# Fitting an antibody Fv to an Anaerolineae coiled-coil protein

A lone tryptophan stood out among the alanines, glutamines and charged side chains on one helical face of the target, a coiled coil domain-containing protein from Anaerolineae. The binder was an antibody Fv.

Target sequence: MTEKEQYQSTVKAHLADWQAQIGQLKARLDKPTTTANTDYEQHFKELTRSLEEIQRKLQQLQRASEIGWEGLKLELDKALIAWRSNFEQIQAEILKTDEPV

Starting Fv: VH: EVQLQESGPSLVKPSQTLSLTCSVTGDSITSRSWSWIRKFPGNKLEYMGYINYSGGTNYHPSLKSRISITRDTSKNQYYLQLNSVTTEDTATYYCASFELDVWGAGTTVTVSS VL: DIVLTQSPATLSVTPGDSVSLSCRASQSVSLFLHWYQQKSHESPRLLIKYAETLASGIPSRFSGSGSGTDFTLSINSVETEDFGMYFCQQDYGGLWTFGGGTKLEIK

Co-folded model of the target and the binder:
């Protein structure tokens, strides 16, 4: 397996796991909560859209030459980290409101 | 709360197959991807591979000819098989979530005559 | 293979000291560098993900910094519960690797 193929497999694994985690977090929002200051539906729409954008870039990387793919790799790395940081911020906000008693 | 627990033999003879079970509680194994990691004597950690929530696998290239990770969704368990073991496979084996944020307690396997 | 080199191998300190542990990668891993703690007879525990993001439940005295090839784990005012092994790990390359570890021990 080439370095490019290994990278693609790794990114696909991260995306699949993150998609599942979005589903789990949405399920928590079906519980009664008293969250006043956050539009979680808008946050989930943005997370989903940015995941789809990452998936499209990964498809472009699959078709790129061995020379050209490293530029796409850099763009993907930045997008992956940005997405994860945003998801973790949203997750922390939801878990905080779910824990206080 | 997600919890992982390894089980299997503590002693395996050279040339045999090492088989370990990871039992997952607190979450369905189809909701996440799951990993196997091992720690050698001398504190060296090695990532062995993972099974994703849809059942696809990815393995460390150095192990690809000998390793198999499978699952049984009805038992909420996933498994490690490592074929043709040698004394160099003596290690503590851990199951963990894909992002390594939840780990099992580990099980020590000695490969010895 | 991406080799992660941790230094120092052993760091002896007294509780209350502040320390920094180094992890250097043989080639860039971007921000895909994570830190783990492992105490005697325990499984590893995730401390820092993506170079600087504190994992859930980890005390704020832990912090991470760096990108590319040079990464640092910092512990502000070491507590007695912090002694043990610390590992860095990268999941940027297809062959995911761990560093050799730094042992944090009481002086």
């Amino acid at each position: 397996m080439t370095e490019k193929e290994q990278y693609q497999s790794t990114v696909k694994a991260h995306l699949a796991d993150w998609q599942a985690q979005i589903g789990q977090l949405k399920a928590r929002l079906d519980k009664p909560t008293t969250t006043a200051n956050t539009d979680y539906e808008q946050h989930f729409k943005e997370l989903t859209r940015s995941l789809e954008e990452i998936q499209r870039k990964l498809q472009q990387l699959q078709r790129a030459s061995e020379i050209g793919w490293e530029g796409l790799k850099l763009e993907l790395d930045k997008a992956l980290i940005a997405w994860r940081s945003n998801f973790e911020q949203i997750q922390a906000e939801i878990l905080k409101t779910d824990e206080p008693v | 709360e997600v919890q992982l627990q390894e089980s299997g033999p503590s002693l395996v003879k050279p040339s045999q197959t090492l088989s370990l079970t990871c039992s997952v509680t607190g979450d369905s194994i189809t909701s996440r991807s799951w990993s196997w990691i091992r720690k050698f004597p001398g504190n060296k950690l090695e990532y062995m591979g993972y099974i994703n929530y849809s059942g696809g696998t990815n393995y460390h290239p150095s192990l690809k000819s000998r390793i198999s990770i499978t699952r049984d969704t009805s038992k909420n368990q996933y498994y490690l098989q490592l074929n043709s073991v040698t004394t160099e496979d003596t290690a503590t084996y851990y199951c963990a979530s894909f992002e390594l944020d939840v780990w099992g307690a580990g099980t020590t396997v000695t490969v010895s005559s | 293979d991406i080799v992660l080199t941790q230094s120092p191998a052993t760091l002896s300190v007294t509780p209350g000291d502040s320390v920094s542990l180094s992890c250097r990668a043989s080639q860039s891993v971007s921000l895909f560098l994570h830190w783990y703690q492992q105490k005697s007879h325990e499984s590893p525990r995730l401390l820092i993900k993506y170079a600087e993001t504190l994992a859930s439940g980890i005390p704020s005295r832990f912090s991470g910094s760096g990108s590319g090839t040079d990464f640092t784990l910092s512990i502000n005012s070491v507590e007695t519960e912090d002694f043990g092994m610390y590992f860095c790990q990268q999941d940027y390359g297809g062959l995911w690797t761990f560093g050799g570890g730094t042992k944090l021990e009481i002086k």

All structures and outcomes here came from a structural model, so they are plausible predictions and have not been measured. Numbering runs sequentially along each chain. Binder residues are marked heavy or light, and all others belong to the target. Each mutant was made from, and compared with, the parent sequence, meaning the best design up to that point.

## Heavy S31G with light G93V and L95P

The first mutant replaced heavy Ser31 in CDR-H1 and light Gly93 and Leu95 in CDR-L3. None had assignable contacts, because the starting Fv could not be placed reliably on the target. What followed for predicted binding was enhancement, and this mutant became the parent sequence.

Light Val93 rested against Gln6, heavy Gly31 grazed Ala20, and light Pro95 made no consistent contact. Valine and proline both restrict the backbone and may have steadied CDR-L3, although this mutant alone could not apportion the credit.

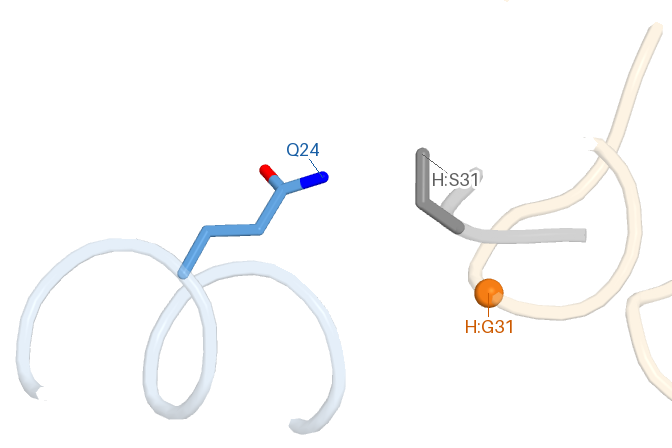
Heavy S31G is shown near Gln24, with the old side chain in gray, the new one in orange and target residues in blue. Here and below, any dashes link polar atoms that lie close in one sampled model; the discussion ignores those that don't recur across predictions.

## Heavy D27I, S33F and Y53P

In CDR-H1, heavy Asp27 hydrogen-bonded to Gln24 and heavy Ser33 brushed Asp17, while heavy Tyr53 in CDR-H2 lay against Ala16. As I read the prediction, changing them to isoleucine, phenylalanine and proline was a large loss for binding.

The Fv no longer had a well-defined position. A lost hydrogen bond, crowding near Asp17 or the removal of a ring from Ala16 could each have contributed.

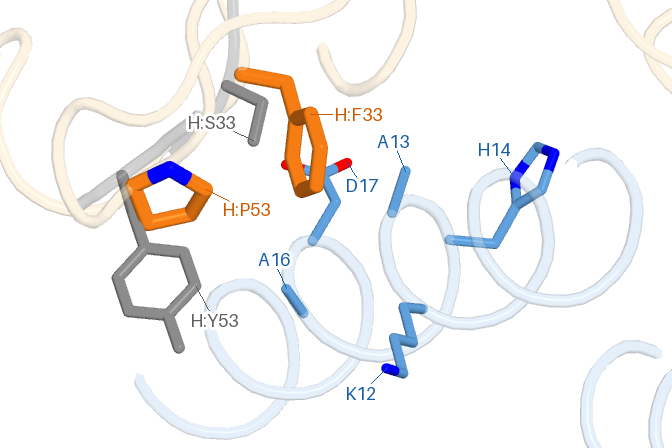
Heavy S33F and Y53P are superimposed on the parent's pose beside Ala13, His14, Ala16 and Asp17.

## Heavy R32Y and N58S with light K49I

Heavy Arg32 in CDR-H1 packed against Gln21, and heavy Asn58 in CDR-H2 just reached Ser9. Light Lys49, a framework residue, lay along Glu88 and formed a salt bridge with it, despite the positive Arg84 nearby. The sequence containing tyrosine, serine and isoleucine at these positions was predicted to bind far more loosely.

No dependable arrangement of the complex emerged. I suspected the loss of the salt bridge, which isoleucine cannot form, but the heavy-chain substitutions may have mattered as much.

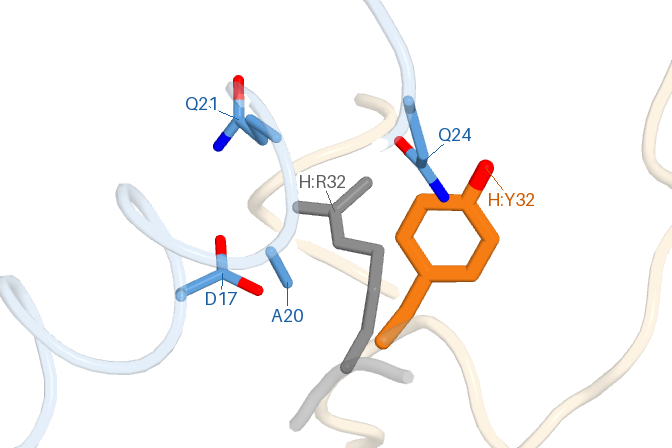
Heavy R32Y is overlaid on the parent's pose with Asp17, Ala20, Gln21 and Gln24.

## Light G94L

The binder was next changed by light G94L in CDR-L3, where the glycine had only skimmed Gln6 and Thr10. A large enhancement of modelled binding followed, and the leucine was carried forward.

Light Leu94 packed against Ser9 and made a backbone hydrogen bond to Thr10, while light Asp91 lost a hydrogen bond to His14. Small side chains leave a helix accessible, and the leucine probably covered that surface while holding its own backbone in a useful conformation.

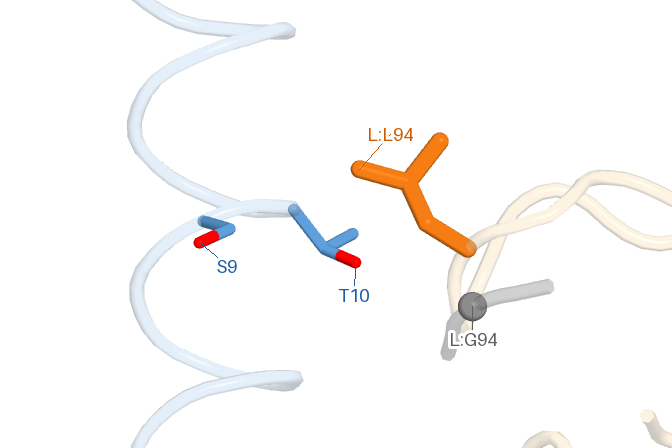
Light G94L is shown with Ser9 and Thr10.

## Light W96F

Farther along CDR-L3, light Trp96 made only glancing contact with Thr10 and His14. To my eye, substituting phenylalanine was a gain for predicted binding, and it joined the parent sequence.

Light Phe96 settled against Thr10, and light Leu94 now packed there too, although light Tyr92 gave up a backbone hydrogen bond to that threonine. The smaller ring seemed to let the loop fit more closely around Thr10, whose methyl group offers some nonpolar surface.

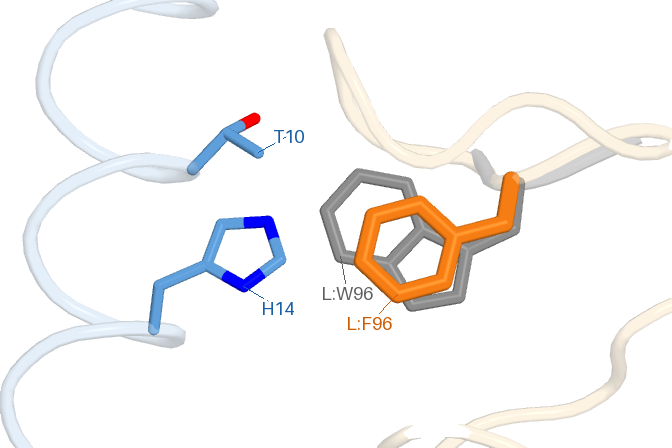
Light W96F is shown with Thr10 and His14.

## Light F32K

Light Phe32 in CDR-L1 lay across Asp77, Leu80 and Ile81. The sequence containing lysine there bound much more loosely in the model.

The complex lost its defined geometry. Lysine might have been expected to pair with Asp77, but leucine and isoleucine make this patch largely hydrophobic, and a flexible, charged chain was probably a poor replacement for a flat ring.

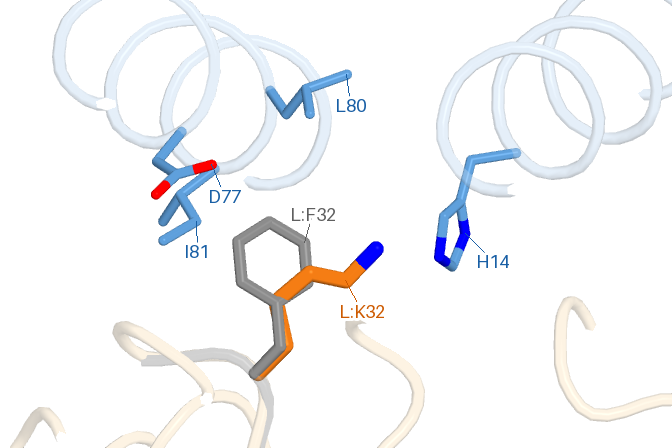
Light F32K is laid onto the parent's pose near His14, Asp77, Leu80 and Ile81.

## Light Y50T

This substitution put threonine in place of light Tyr50, which leaned on Ile81 and Arg84 from CDR-L2. There was essentially no net effect on computed binding, and the parent sequence kept its tyrosine.

Light Thr50 still packed against Ile81. Light Asp91 gained a salt bridge with Arg84 and heavy Ser28 a backbone hydrogen bond to Gln24, whereas light Ser30 lost its hydrogen bond to Asp77. The gains and losses apparently cancelled.

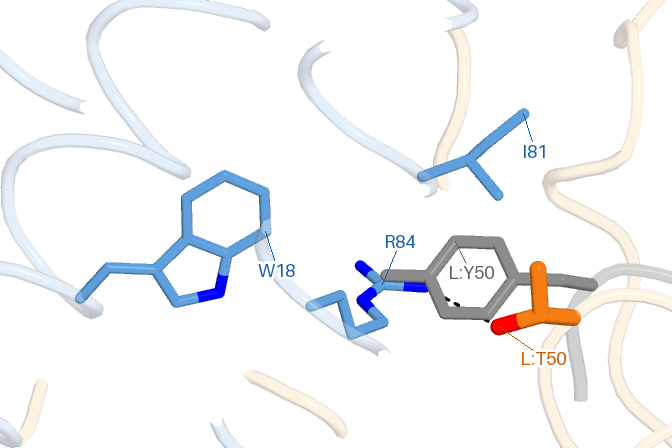
Light Y50T is shown with Trp18, Ile81 and Arg84.

## Light V93G

By now light Val93 only brushed Tyr7 and Thr10, and this mutant returned it to glycine. I read that as a loss for predicted binding, so the valine stayed.

Light Gly93 kept a faint contact with Thr10, and heavy Ser28 gained a backbone hydrogen bond to Gln24. These contacts hardly explained the result. The reversion did show that the valine contributed in this background, perhaps by limiting the loop's flexibility.

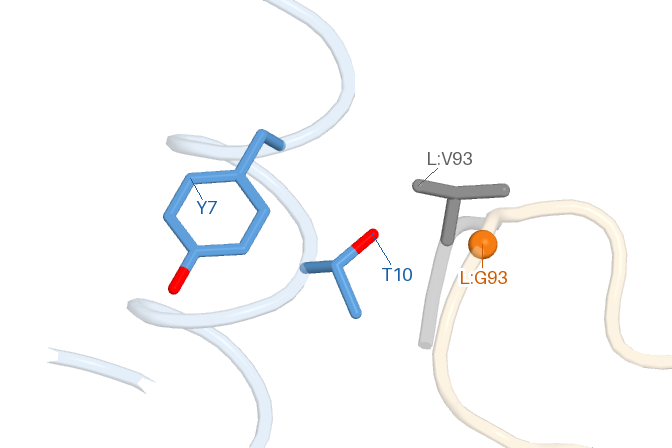
Light V93G is shown with Tyr7 and Thr10.

## Heavy N58V with light Y92N and V93T

Light Tyr92 in CDR-L3 packed against Tyr7, Lys73 and Asp77 and hydrogen-bonded to the aspartate. Heavy Asn58 merely grazed Ser9, as light Val93 did Tyr7 and Thr10. The sequence containing all three substitutions was predicted to hold the target far more loosely.

Light Asn92 and Thr93 made only marginal contacts, heavy Val58 had no lasting partner, and heavy Glu99 lost its hydrogen bond to Gln21. Asparagine was probably too short to span the helices as tyrosine had, though its effect was not isolated.

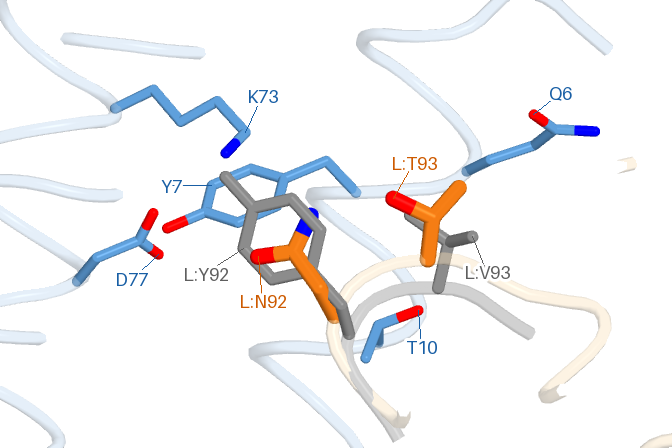
Light Y92N and V93T are shown with Gln6, Tyr7, Thr10, Lys73 and Asp77.

## Light F96Y

The binder was changed by adding a hydroxyl to light Phe96, the ring resting on Thr10. What followed was severe impairment of predicted binding.

Light Tyr96 had no stable contact with the target. Light Phe32 left Leu80 and Ile81 for Tyr7, and heavy Tyr50 came off Ala13. Light Ser30 gained a hydrogen bond to Lys73 and light Leu31 packed against Asp77, suggesting that the whole Fv had shifted. Tyrosine and tryptophan are both larger than phenylalanine and both carry a polar group, so this position appeared to prefer a compact, nonpolar ring.

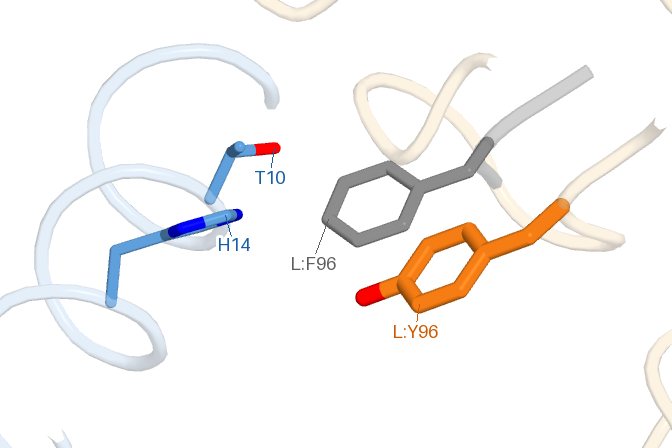
Light F96Y is shown with Thr10 and His14.

## Heavy G31R

In the parent sequence, heavy Gly31 shared a main-chain hydrogen bond with the backbone of Gln21. The way I saw it, arginine there was a loss for modelled binding.

Heavy Arg31 skimmed Ala20, Gln21, Gln24 and Ala27 without making that bond. The two backbones probably had to approach closely, which is easiest with no side chain in the way.

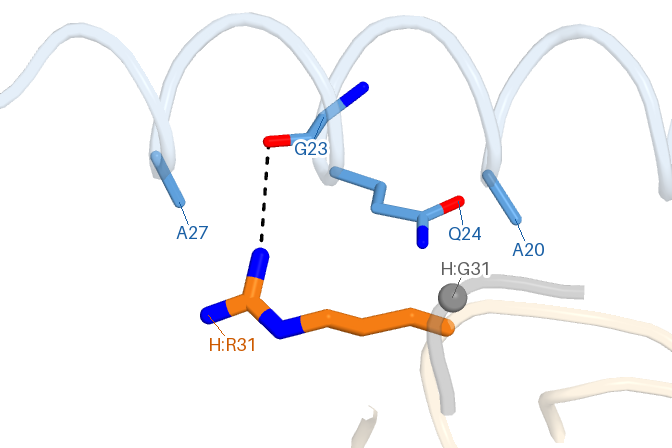
Heavy G31R is shown with Ala20, Gly23, Gln24 and Ala27.

## Heavy D27H and S33H with light Y50D

Heavy Asp27 now formed a salt bridge with Arg28 as well as its hydrogen bond to Gln24. Heavy Ser33 sat against Asp17 and made a backbone hydrogen bond to it, and light Tyr50 covered Ile81 and Arg84. The sequence containing the two histidines and the aspartate was computed to bind far more weakly.

The model could not settle on a placement. Light Tyr50 had been replaceable by threonine, but a charge beside Ile81 may have been harder to accept. The histidines could also have broken the salt bridge and crowded Asp17.

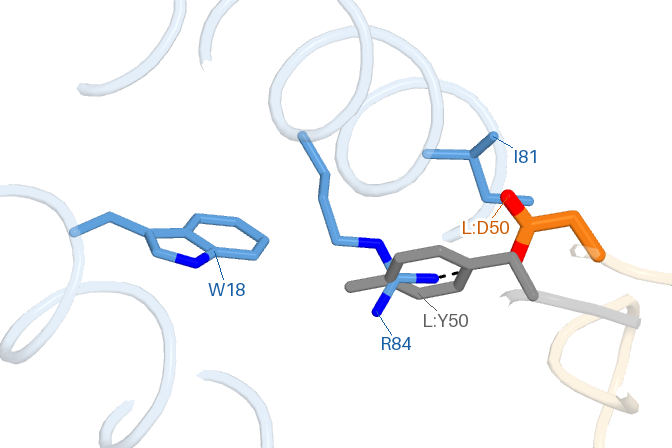
Light Y50D is shown with Trp18, Ile81 and Arg84.

## Heavy G31S and E99N with light L94A

Heavy Glu99 in CDR-H3 hydrogen-bonded to Trp18, the site's tryptophan, and to Gln21, and it paired with Arg84 despite the nearby negative charge of Asp17. Heavy Gly31 bonded to the Gln21 backbone, while light Leu94 packed against Thr10 and made backbone hydrogen bonds to it and Gln6. Changing these three to asparagine, serine and alanine, respectively, greatly impaired predicted binding.

Heavy Asn99 scarcely reached Asp17 and Gln21, heavy Ser31 grazed Ala20, and light Ala94 skimmed Gln6 and Thr10, much as glycine once had. Light Tyr50 also slipped off Ile81. A shorter, neutral asparagine presumably could not sustain the glutamate's network, but all three positions had lost contacts.

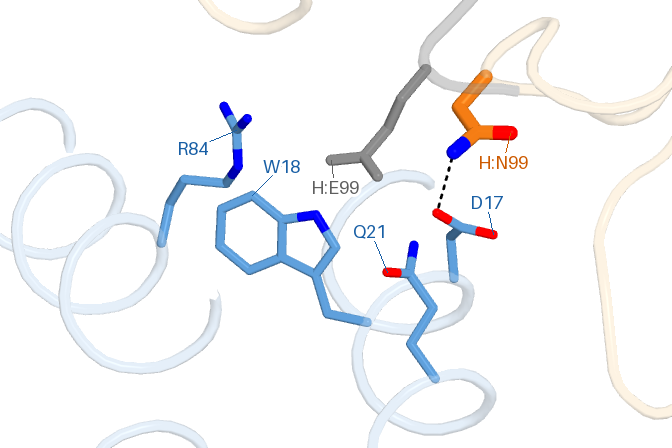
Heavy E99N is shown with Asp17, Trp18, Gln21 and Arg84.

## Heavy Y50E

Heavy Tyr50 in CDR-H2 lay over Ala13. In my reading, glutamate at this position was a major loss for computed binding.

The Fv could not be positioned with any certainty. An exposed alanine offers a low, nonpolar surface that suits a ring, and it probably gave a carboxylate nothing in return for shedding water.

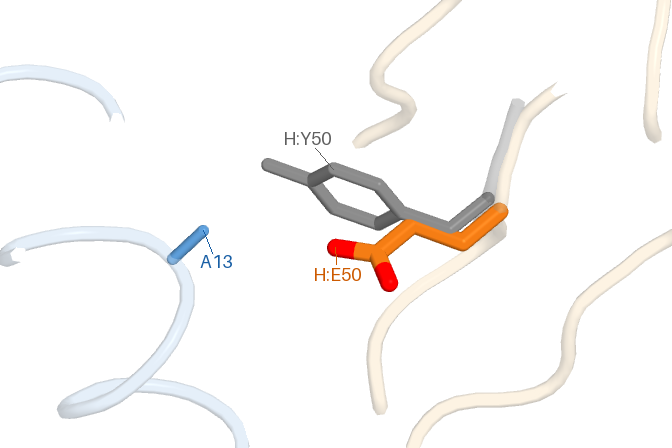
Heavy Y50E is superimposed on the parent's pose beside Ala13.

## Heavy Y50A

This mutant cut the same heavy Tyr50, the partner of Ala13, back to a methyl group. The sequence containing alanine was predicted to bind much more loosely.

Again no reliable placement emerged. Because a small, neutral residue also fared badly, charge alone seemed an insufficient explanation for the glutamate result. The missing tyrosine side chain was the likelier common cause.

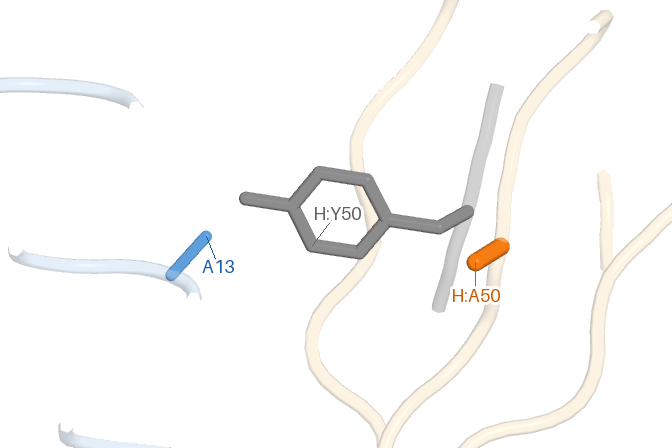
Heavy Y50A is shown with Ala13.

## Light D91G

Light Asp91 in CDR-L3 packed against His14 and made a backbone hydrogen bond to it. Changing it to glycine had no appreciable net effect on predicted binding, and the aspartate was retained.

Light Gly91 only brushed Thr10 and His14, while heavy Glu99 gained packing against Trp18 and lost its hydrogen bond to Gln21. The aspartate's contacts may have been worth little more than the cost of partly burying its charge.

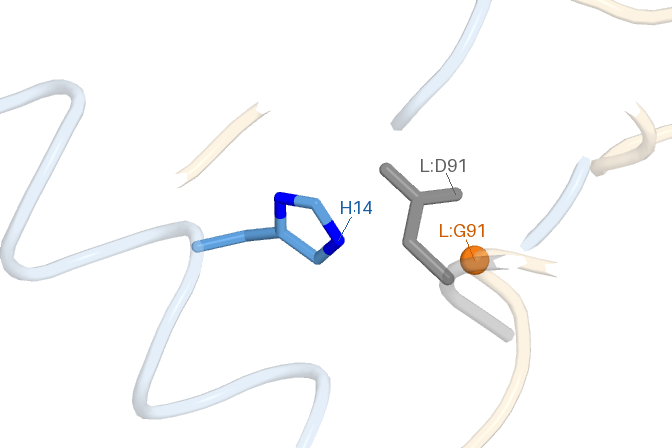
Light D91G is shown with His14.

## The resulting Fv and what the target wanted

The best design was the parent sequence established by light W96F. It carried heavy S31G and light G93V, G94L, L95P and W96F, and it was predicted to bind far better than the starting Fv, with a confidently modelled interface.

Final Fv: VH: EVQLQESGPSLVKPSQTLSLTCSVTGDSITGRSWSWIRKFPGNKLEYMGYINYSGGTNYHPSLKSRISITRDTSKNQYYLQLNSVTTEDTATYYCASFELDVWGAGTTVTVSS VL: DIVLTQSPATLSVTPGDSVSLSCRASQSVSLFLHWYQQKSHESPRLLIKYAETLASGIPSRFSGSGSGTDFTLSINSVETEDFGMYFCQQDYVLPFTFGGGTKLEIK

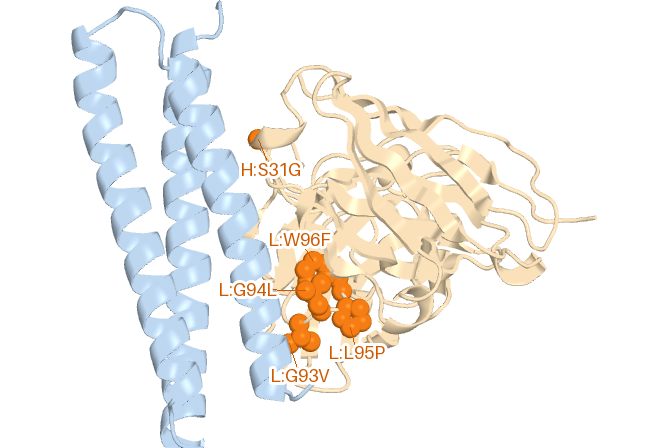
The whole complex is shown with the target in pale blue, the binder in pale orange and the side chains that differ from the start as orange spheres.

The predictions favored aromatic rings laid against the helices. Single substitutions supported heavy Tyr50 on Ala13, light Phe32 on Leu80 and Ile81, and light Phe96 on Thr10. Light Tyr92 across Tyr7, Lys73 and Asp77 and heavy Tyr53 on Ala16 and Ala20 fitted the pattern but were changed only in combination, and heavy Phe98 on Ala13, His14 and Asp17 went untested. The model also preferred valine and leucine to glycine at light positions 93 and 94, but glycine at heavy position 31, where the backbone met Gln21.

Around this packing, the favored design matched the target's charges, with heavy Asp27 at Arg28, light Lys49 at Glu88, and heavy Glu99 linking Arg84, Trp18 and Gln21, although none was tested alone. Light positions 50 and 91 were more forgiving, accepting threonine and glycine respectively. The predictions argued against trading the rings on Ala13 or the Leu80 patch for charges, trimming heavy Tyr50, adding bulk at heavy position 31 and possibly 33, and putting a larger or more polar ring than phenylalanine at light position 96.